A minibinder for a MobC family protein

The target is a MobC family plasmid mobilization relaxosome protein from an unclassified Symploca.

Target sequence: MTRKTKRSNHIHIRLSDSEYNQIQTKAEQLGISMSEFVRRAAFRRELPQPLPQINLDAYSELGQIKLELNRMGINLNQIAKACNSSVQLGEPVVVNRGLLESNQNLISQTQQQITVLASAITNLKFEPAIVQSAASFGAIT

Starting binder: MSEEERRRRRALELIEKLEDQAEKIREHFDEIVEEYGKEVSEEDLSEIQKGLKIFGRKLKKLKKSFS

The predicted pose of the binder on its target:
């Protein structure tokens, strides 16, 4: 891959084994090289945030799951309306209200559990080590 | 056990509860379609199947995020 920007300079950083392993792990979690991880950390707002990004991605997935549950609830109501219309037109349809209500209750319970999980994910603390270091360089005012 | 590890395990526990609920919802919809399939349009049947598939896929993805 041809680079758009010439990168002719090097930085050498001495790290403990623990520091090296942490940077390696964080880079792997983000799918980038260790060099790219360090470079993005130095330019703060381009750094993927492993803990906050994971929480934001999970929060987004929960929102999408909640939308799908709402659509399922709408479909269930449409089925109930179709059954009621068939009965009013004299068709021999026996409506199992227990089944329909049980599924509506499960959907509602699941939406409540999504809210609990969203709250739990929101309360996961952002791991500050790299981000605080990047953020603190601006504290000279 | 660290505070972050404790919270991760709780999130996994809640996700597993969601997987159980998704299975029950799927089973109930399967029974509803079997019993009331003639009362449900082909479009609605397709949307139900798509929704169940998306639900399961997103739960699996969510579980991986905390494993």
């Amino acid at each position: 891959m041809t680079r758009k920007t010439k990168r002719s300079n090097h930085i050498h950083i001495r790290l403990s084994d623990s520091e090296y392993n942490q940077i390696q792990t964080k880079a792997e979690q983000l799918g980038i090289s260790m060099s790219e991880f360090v470079r993005r950390a130095a330019f703060r707002r381009e750094l993927p945030q492993p803990l906050p990004q994971i929480n934001l991605d999970a929060y987004s997935e929960l929102g999408q799951i909640k939308l799908e549950l709402n659509r399922m609830g709408i479909n269930l109501n449409q089925i109930a309306k179709a059954c009621n219309s068939s009965v009013q037109l004299g068709e021999p349809v026996v409506v199992n209200r227990g089944l329909l209500e049980s599924n509506q209750n499960l959907i509602s319970q699941t939406q409540q559990q999504i809210t609990v999980l969203a709250s739990a994910i929101t309360n996961l603390k952002f791991e500050p080590a790299i981000v605080q270091s990047a953020a603190s360089f601006g504290a000279i005012t | 056990m660290s505070e972050e590890e404790r919270r991760r395990r709780r999130a996994l526990e809640l996700i597993e509860k969601l997987e159980d609920q998704a299975e029950k919802i799927r089973e109930h919809f399967d029974e509803i379609v079997e019993e009331y399939g003639k009362e449900v349009s082909e479009e609605d049947l397709s949307e139900i199947q798509k929704g169940l598939k998306i639900f399961g896929r997103k739960l699996k993805k969510l579980k991986k995020s905390f494993s």

None of these binders has been made or assayed, so every structure and outcome is a prediction.

1. With the starting binder as the template, the first design changes L to V at position 45, in helix 2. It underperforms badly in silico. L45 has no consistent target partner, yet with valine the binder cannot be placed reliably. The contacts do not explain this; the shorter, beta-branched residue may weaken the binder's own fold.

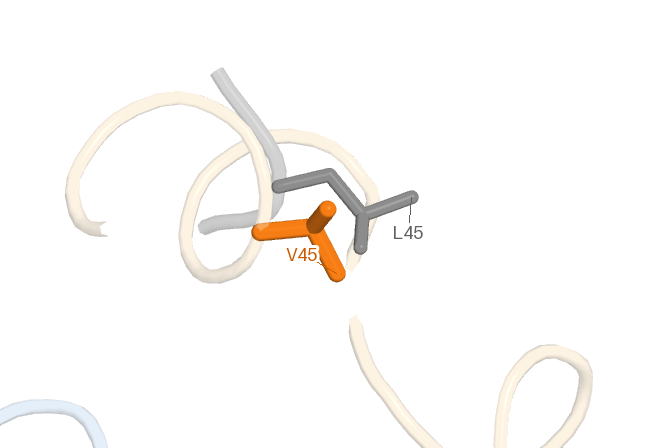
L to V at position 45, old side chain gray and new orange, with no target residue (otherwise blue) near enough to draw. The close-ups each come from a single predicted structure, whose polar contacts are dashed; the description keeps to bonds found in a majority of the models.

2. Changing H to V at position 28 in helix 1 and F to D at position 66 in helix 2 gives a design that underperforms in silico. V28 still meets target L99 and N103, but D66 gives up the ring's contacts with target A58 and I121, a nonpolar patch that probably suits a carboxylate poorly. Binder F29 also loses contacts while L12 gains some, so neither replacement can be blamed alone.

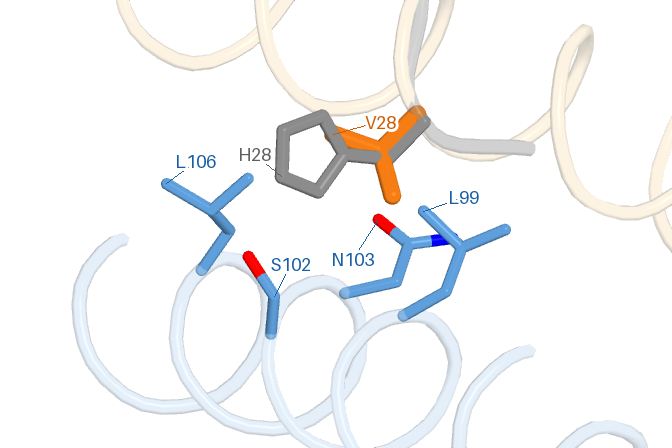
H to V at position 28 near target L99, N103 and L106, with the old binder laid onto the new pose.

3. This design combines A to T at position 11, E to D at position 31 and I to P at position 48. In silico it underperforms by a wide margin. In the template these residues touch target L117 (faintly), L99 and N75, respectively; afterwards no dependable complex emerges. Proline, which interrupts backbone hydrogen bonding in a helix, is the likeliest culprit.

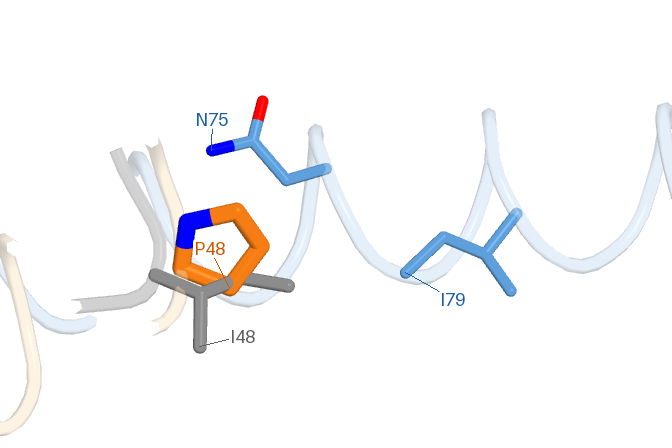
I to P at position 48, beside target N75 and I79.

4. Next come K to R at position 24 and L to Y at position 59, which together greatly underperform in silico. The original residues rest against target L106 and I65, respectively, whereas the variant's placement is uncertain. Arginine keeps the charge, so suspicion falls more on fitting a bulky phenol into a leucine's space.

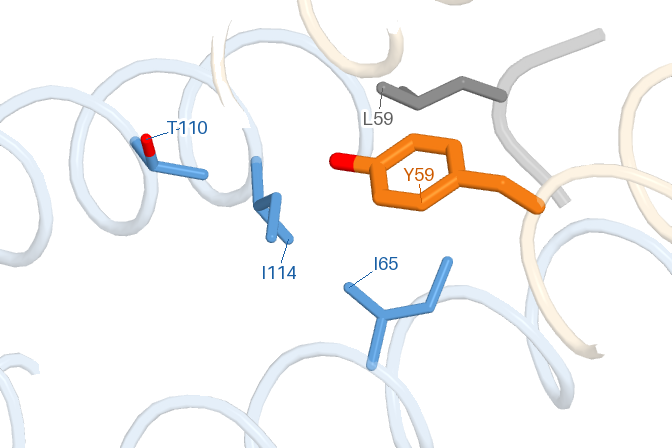
L to Y at position 59, with target I65, T110 and I114.

5. With L to Q at position 18 in helix 1 and V to I at position 40 in the loop, the design underperforms severely in silico. Template L18 lies against target Q113 and I114, and V40 against target I79. The variant finds no convincing binding mode, perhaps because a polar amide is costly to bury where the leucine sits.

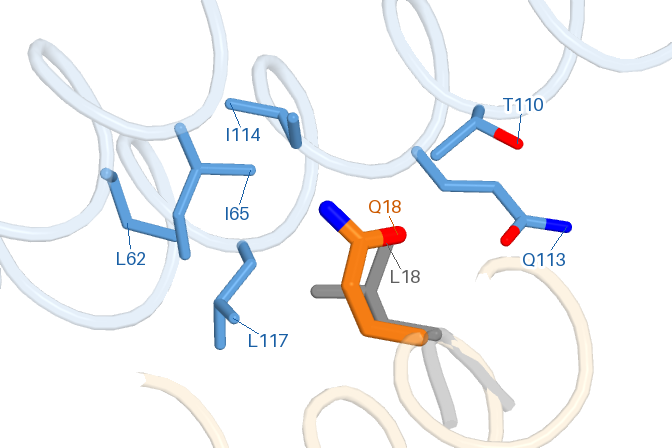
L to Q at position 18, laid onto the template's pose, near target Q113, I114 and L117.

6. A lone replacement in helix 1, R to E at position 8, underperforms heavily in silico. R8 makes no persistent target contact, so the interface does not explain why the complex becomes uncertain. The charge reversal may upset interactions with the binder's nearby glutamates.

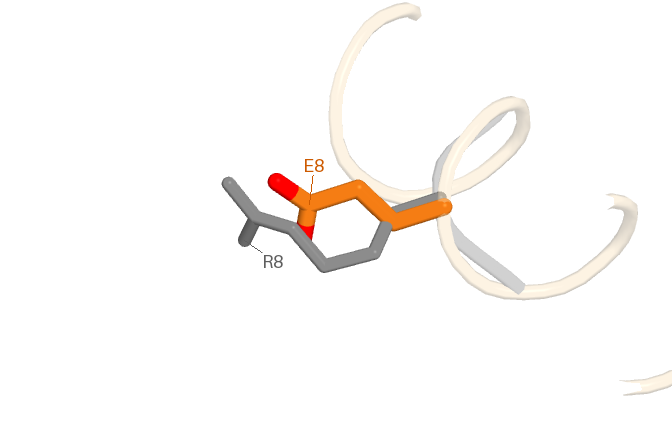
R to E at position 8, with no target residue close enough to show.

7. Pairing F to Y at position 29 with D to N at position 44 outperforms the starting binder in silico. Y29 keeps the ring against target L76 and N103, loses I107, and hydrogen bonds to the backbone of target M72. Early in helix 2, D44 only grazes target N75 and Q78, whereas N44, whose amide can both donate and accept, hydrogen bonds to both. Either replacement could supply the gain, and both enter the template.

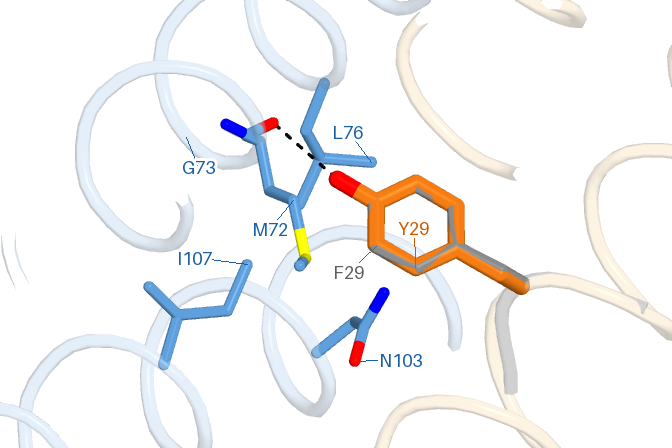
F to Y at position 29, among target M72, L76, N103 and I107.

8. Replacement of K to G at position 58, in helix 2, outperforms in silico and is carried forward. K58 forms a salt bridge with target E61, hydrogen bonds to Q64 and leans on I65; glycine merely brushes E61 and I65. The contacts do not account for the gain, but evidently the lysine's interactions are dispensable in the model.

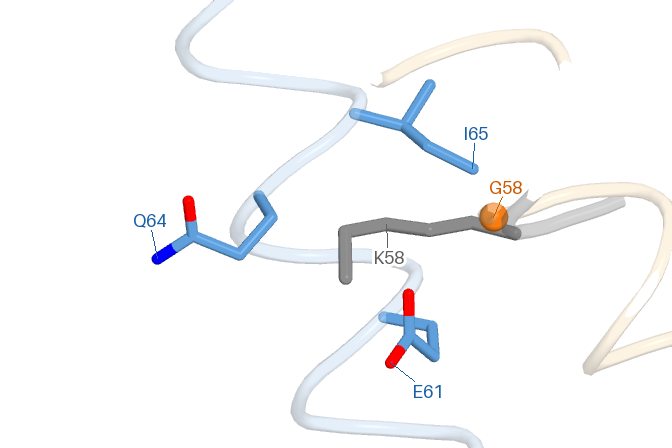
K to G at position 58, opposite target E61, Q64 and I65.

9. Here the replacements are A to M at position 11, I to F at position 32 and V to W at position 40. The design underperforms sharply in silico, with no trustworthy pose. Template I32 nestles among target I79, L99, L100 and N103, and binder V40 shares I79. All three side chains grow, so crowding is plausible, though its source is unresolved.

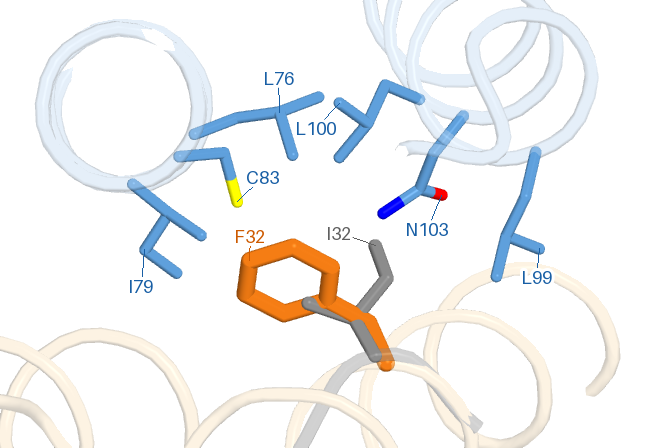
I to F at position 32, laid onto the template's pose, near target I79, L99, L100 and N103.

10. A design carrying L to V at position 18 and L to P at position 59 underperforms by a long way in silico. The template's leucines meet target Q113 and I114 from helix 1 and target I65 from helix 2; the variant has no well-defined position. Valine may reach too short, and proline may distort helix 2.

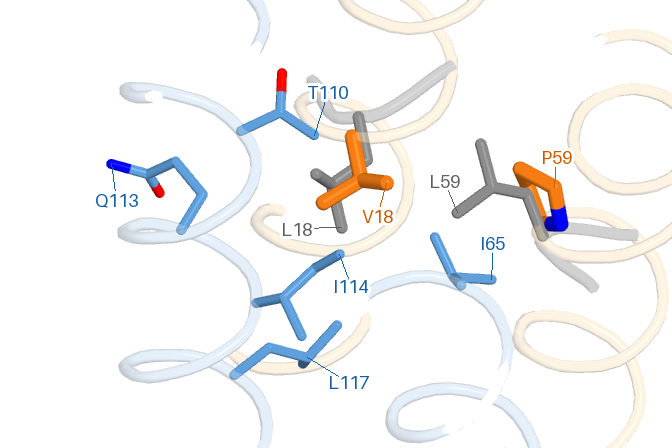
L to V at position 18 and L to P at position 59, with target I65, Q113 and I114.

11. Together, A to I at position 11, L to I at position 14 and F to V at position 55 outperform in silico, giving a new template. Where alanine hardly reaches target L117 and I121, I11 engages both, plus A120 and L124. The others shed contacts: I14 keeps target L117 but not V116, and V55 keeps target I65 but not L69 or T110. Better filling of the hydrophobic surface opposite position 11 is the natural reading, though that replacement is not isolated.

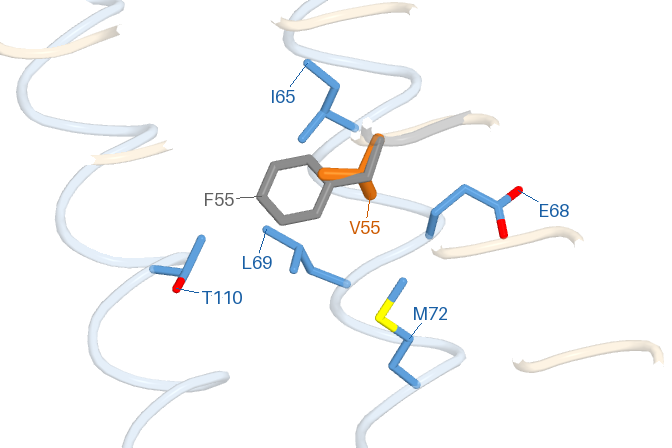
F to V at position 55, facing target I65, L69, M72 and T110.

12. The next design has I to T at position 25, E to L at position 39 and I to V at position 48, and it underperforms drastically in silico. T25 keeps target I107 and gains a backbone hydrogen bond with N103, but loses L106. L39 drops the hydrogen bond to target S86, while V48 still meets target N75. Binder Y29 also loses its hold on target M72, L76 and N103, suggesting that a smaller, polar residue one turn away unsettles it.

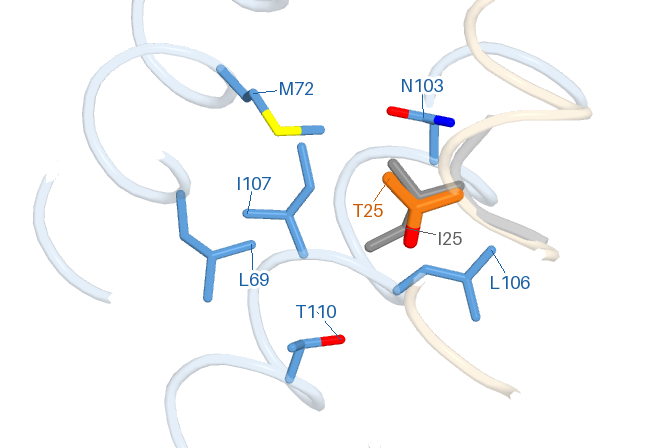
I to T at position 25, with target N103, L106 and I107.

13. Changing R to K at position 7 leaves the design level with the template in silico. Arginine skims target L124, while lysine lies against N123 and L124 and hydrogen bonds to the N123 backbone. The charge is unchanged and the added contacts bring no clear benefit, so R7 stays.

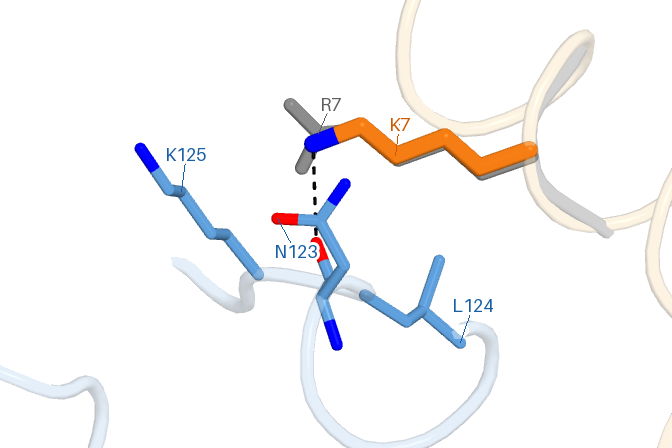
R to K at position 7, beside target N123, L124 and K125.

14. Along helix 1, Q to L at position 21, I to T at position 25 and H to E at position 28 jointly underperform in silico. L21 firms up glutamine's faint contacts with target Q109 and Q113, and E28 preserves histidine's hydrogen bond to target S102. T25, however, exchanges target L106 and I107 for a backbone hydrogen bond with N103, and binder Y29 again disengages. That repetition points toward the threonine.

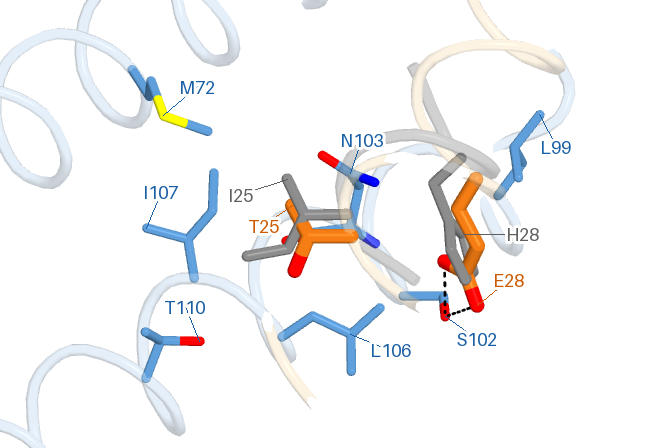
H to E at position 28 and I to T at position 25, near target S102, N103, L106 and I107.

15. This design brings together Q to L at position 21, E to L at position 39 and F to Y at position 66. It outperforms in silico and becomes the template. L21 settles against target Q109 and T110, which glutamine only grazes. L39 retains target A82 and C83 without the S86 hydrogen bond. Y66 keeps the ring on target I54, A58 and I121 and adds a hydrogen bond to N55. Credit cannot be divided, but the two leucines now look less likely to explain designs 12 and 14.

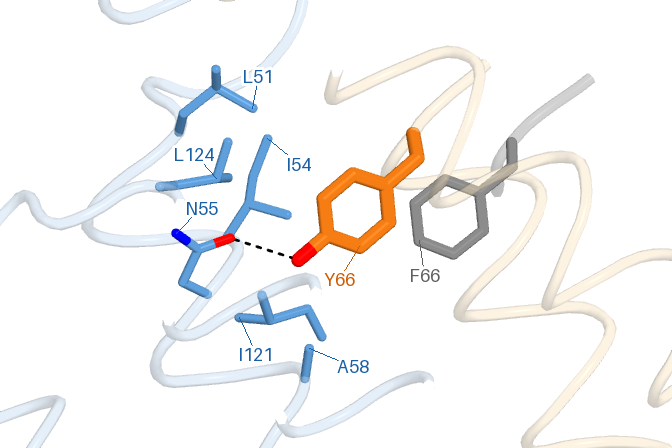
F to Y at position 66, among target I54, N55, A58 and I121.

16. Combining E to V at position 4, I to T at position 25 and I to V at position 48 underperforms in silico. V4 turns a marginal site into contacts with target G31 and L51, and V48 keeps target N75. T25 only skims target L106 and I107, and binder Y29 once more loses its hydrogen bond to target M72. Threonine is never tried alone, but that loss accompanies it every time.

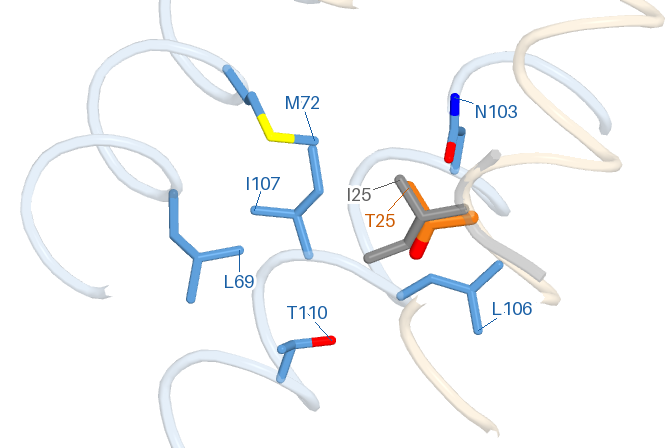
I to T at position 25, opposite target M72, L106, I107 and T110.

The best overall is design 15, which carries the replacements from designs 7, 8 and 11 as well as its own. It far outperforms the starting binder in silico, and its interface is predicted with confidence.

Final binder: MSEEERRRRRILEIIEKLEDLAEKIREHYDEIVEEYGKLVSEENLSEIQKGLKIVGRGLKKLKKSYS

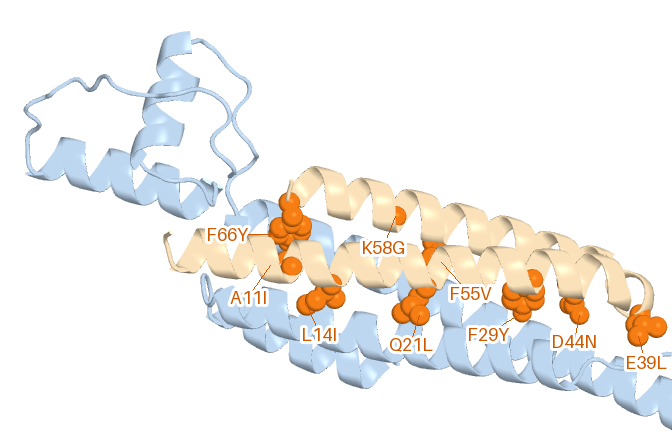
The final complex, target pale blue and binder pale orange, with side chains that differ from the start as orange spheres.

Against this target, the predictions favor a long hydrophobic face on two intact helices. On binder helix 1, that means aliphatic side chains at 11, 14 and 18 around target L117, isoleucine at 25 against target L106 and I107, and isoleucine at 32 against target I79 and L100. On helix 2, aliphatic residues at 52, 55, 59 and 62 cover the target from A58 to M72. Neutral hydrogen bonding groups complete the face: binder Y29 and Y36 reach the target backbone, while H28, N44 and Y66 pair with target S102, Q78 and N55, respectively. Position 58 needs no salt bridge.

The predictions disfavor helical prolines, polar replacements at binder positions 18 and 25, aspartate at 66 and large aromatics at 32, 40 and 59, although all of these are inferred from combined replacements. Single replacements argue directly for keeping binder L45 and R8, even though neither steadily touches the target.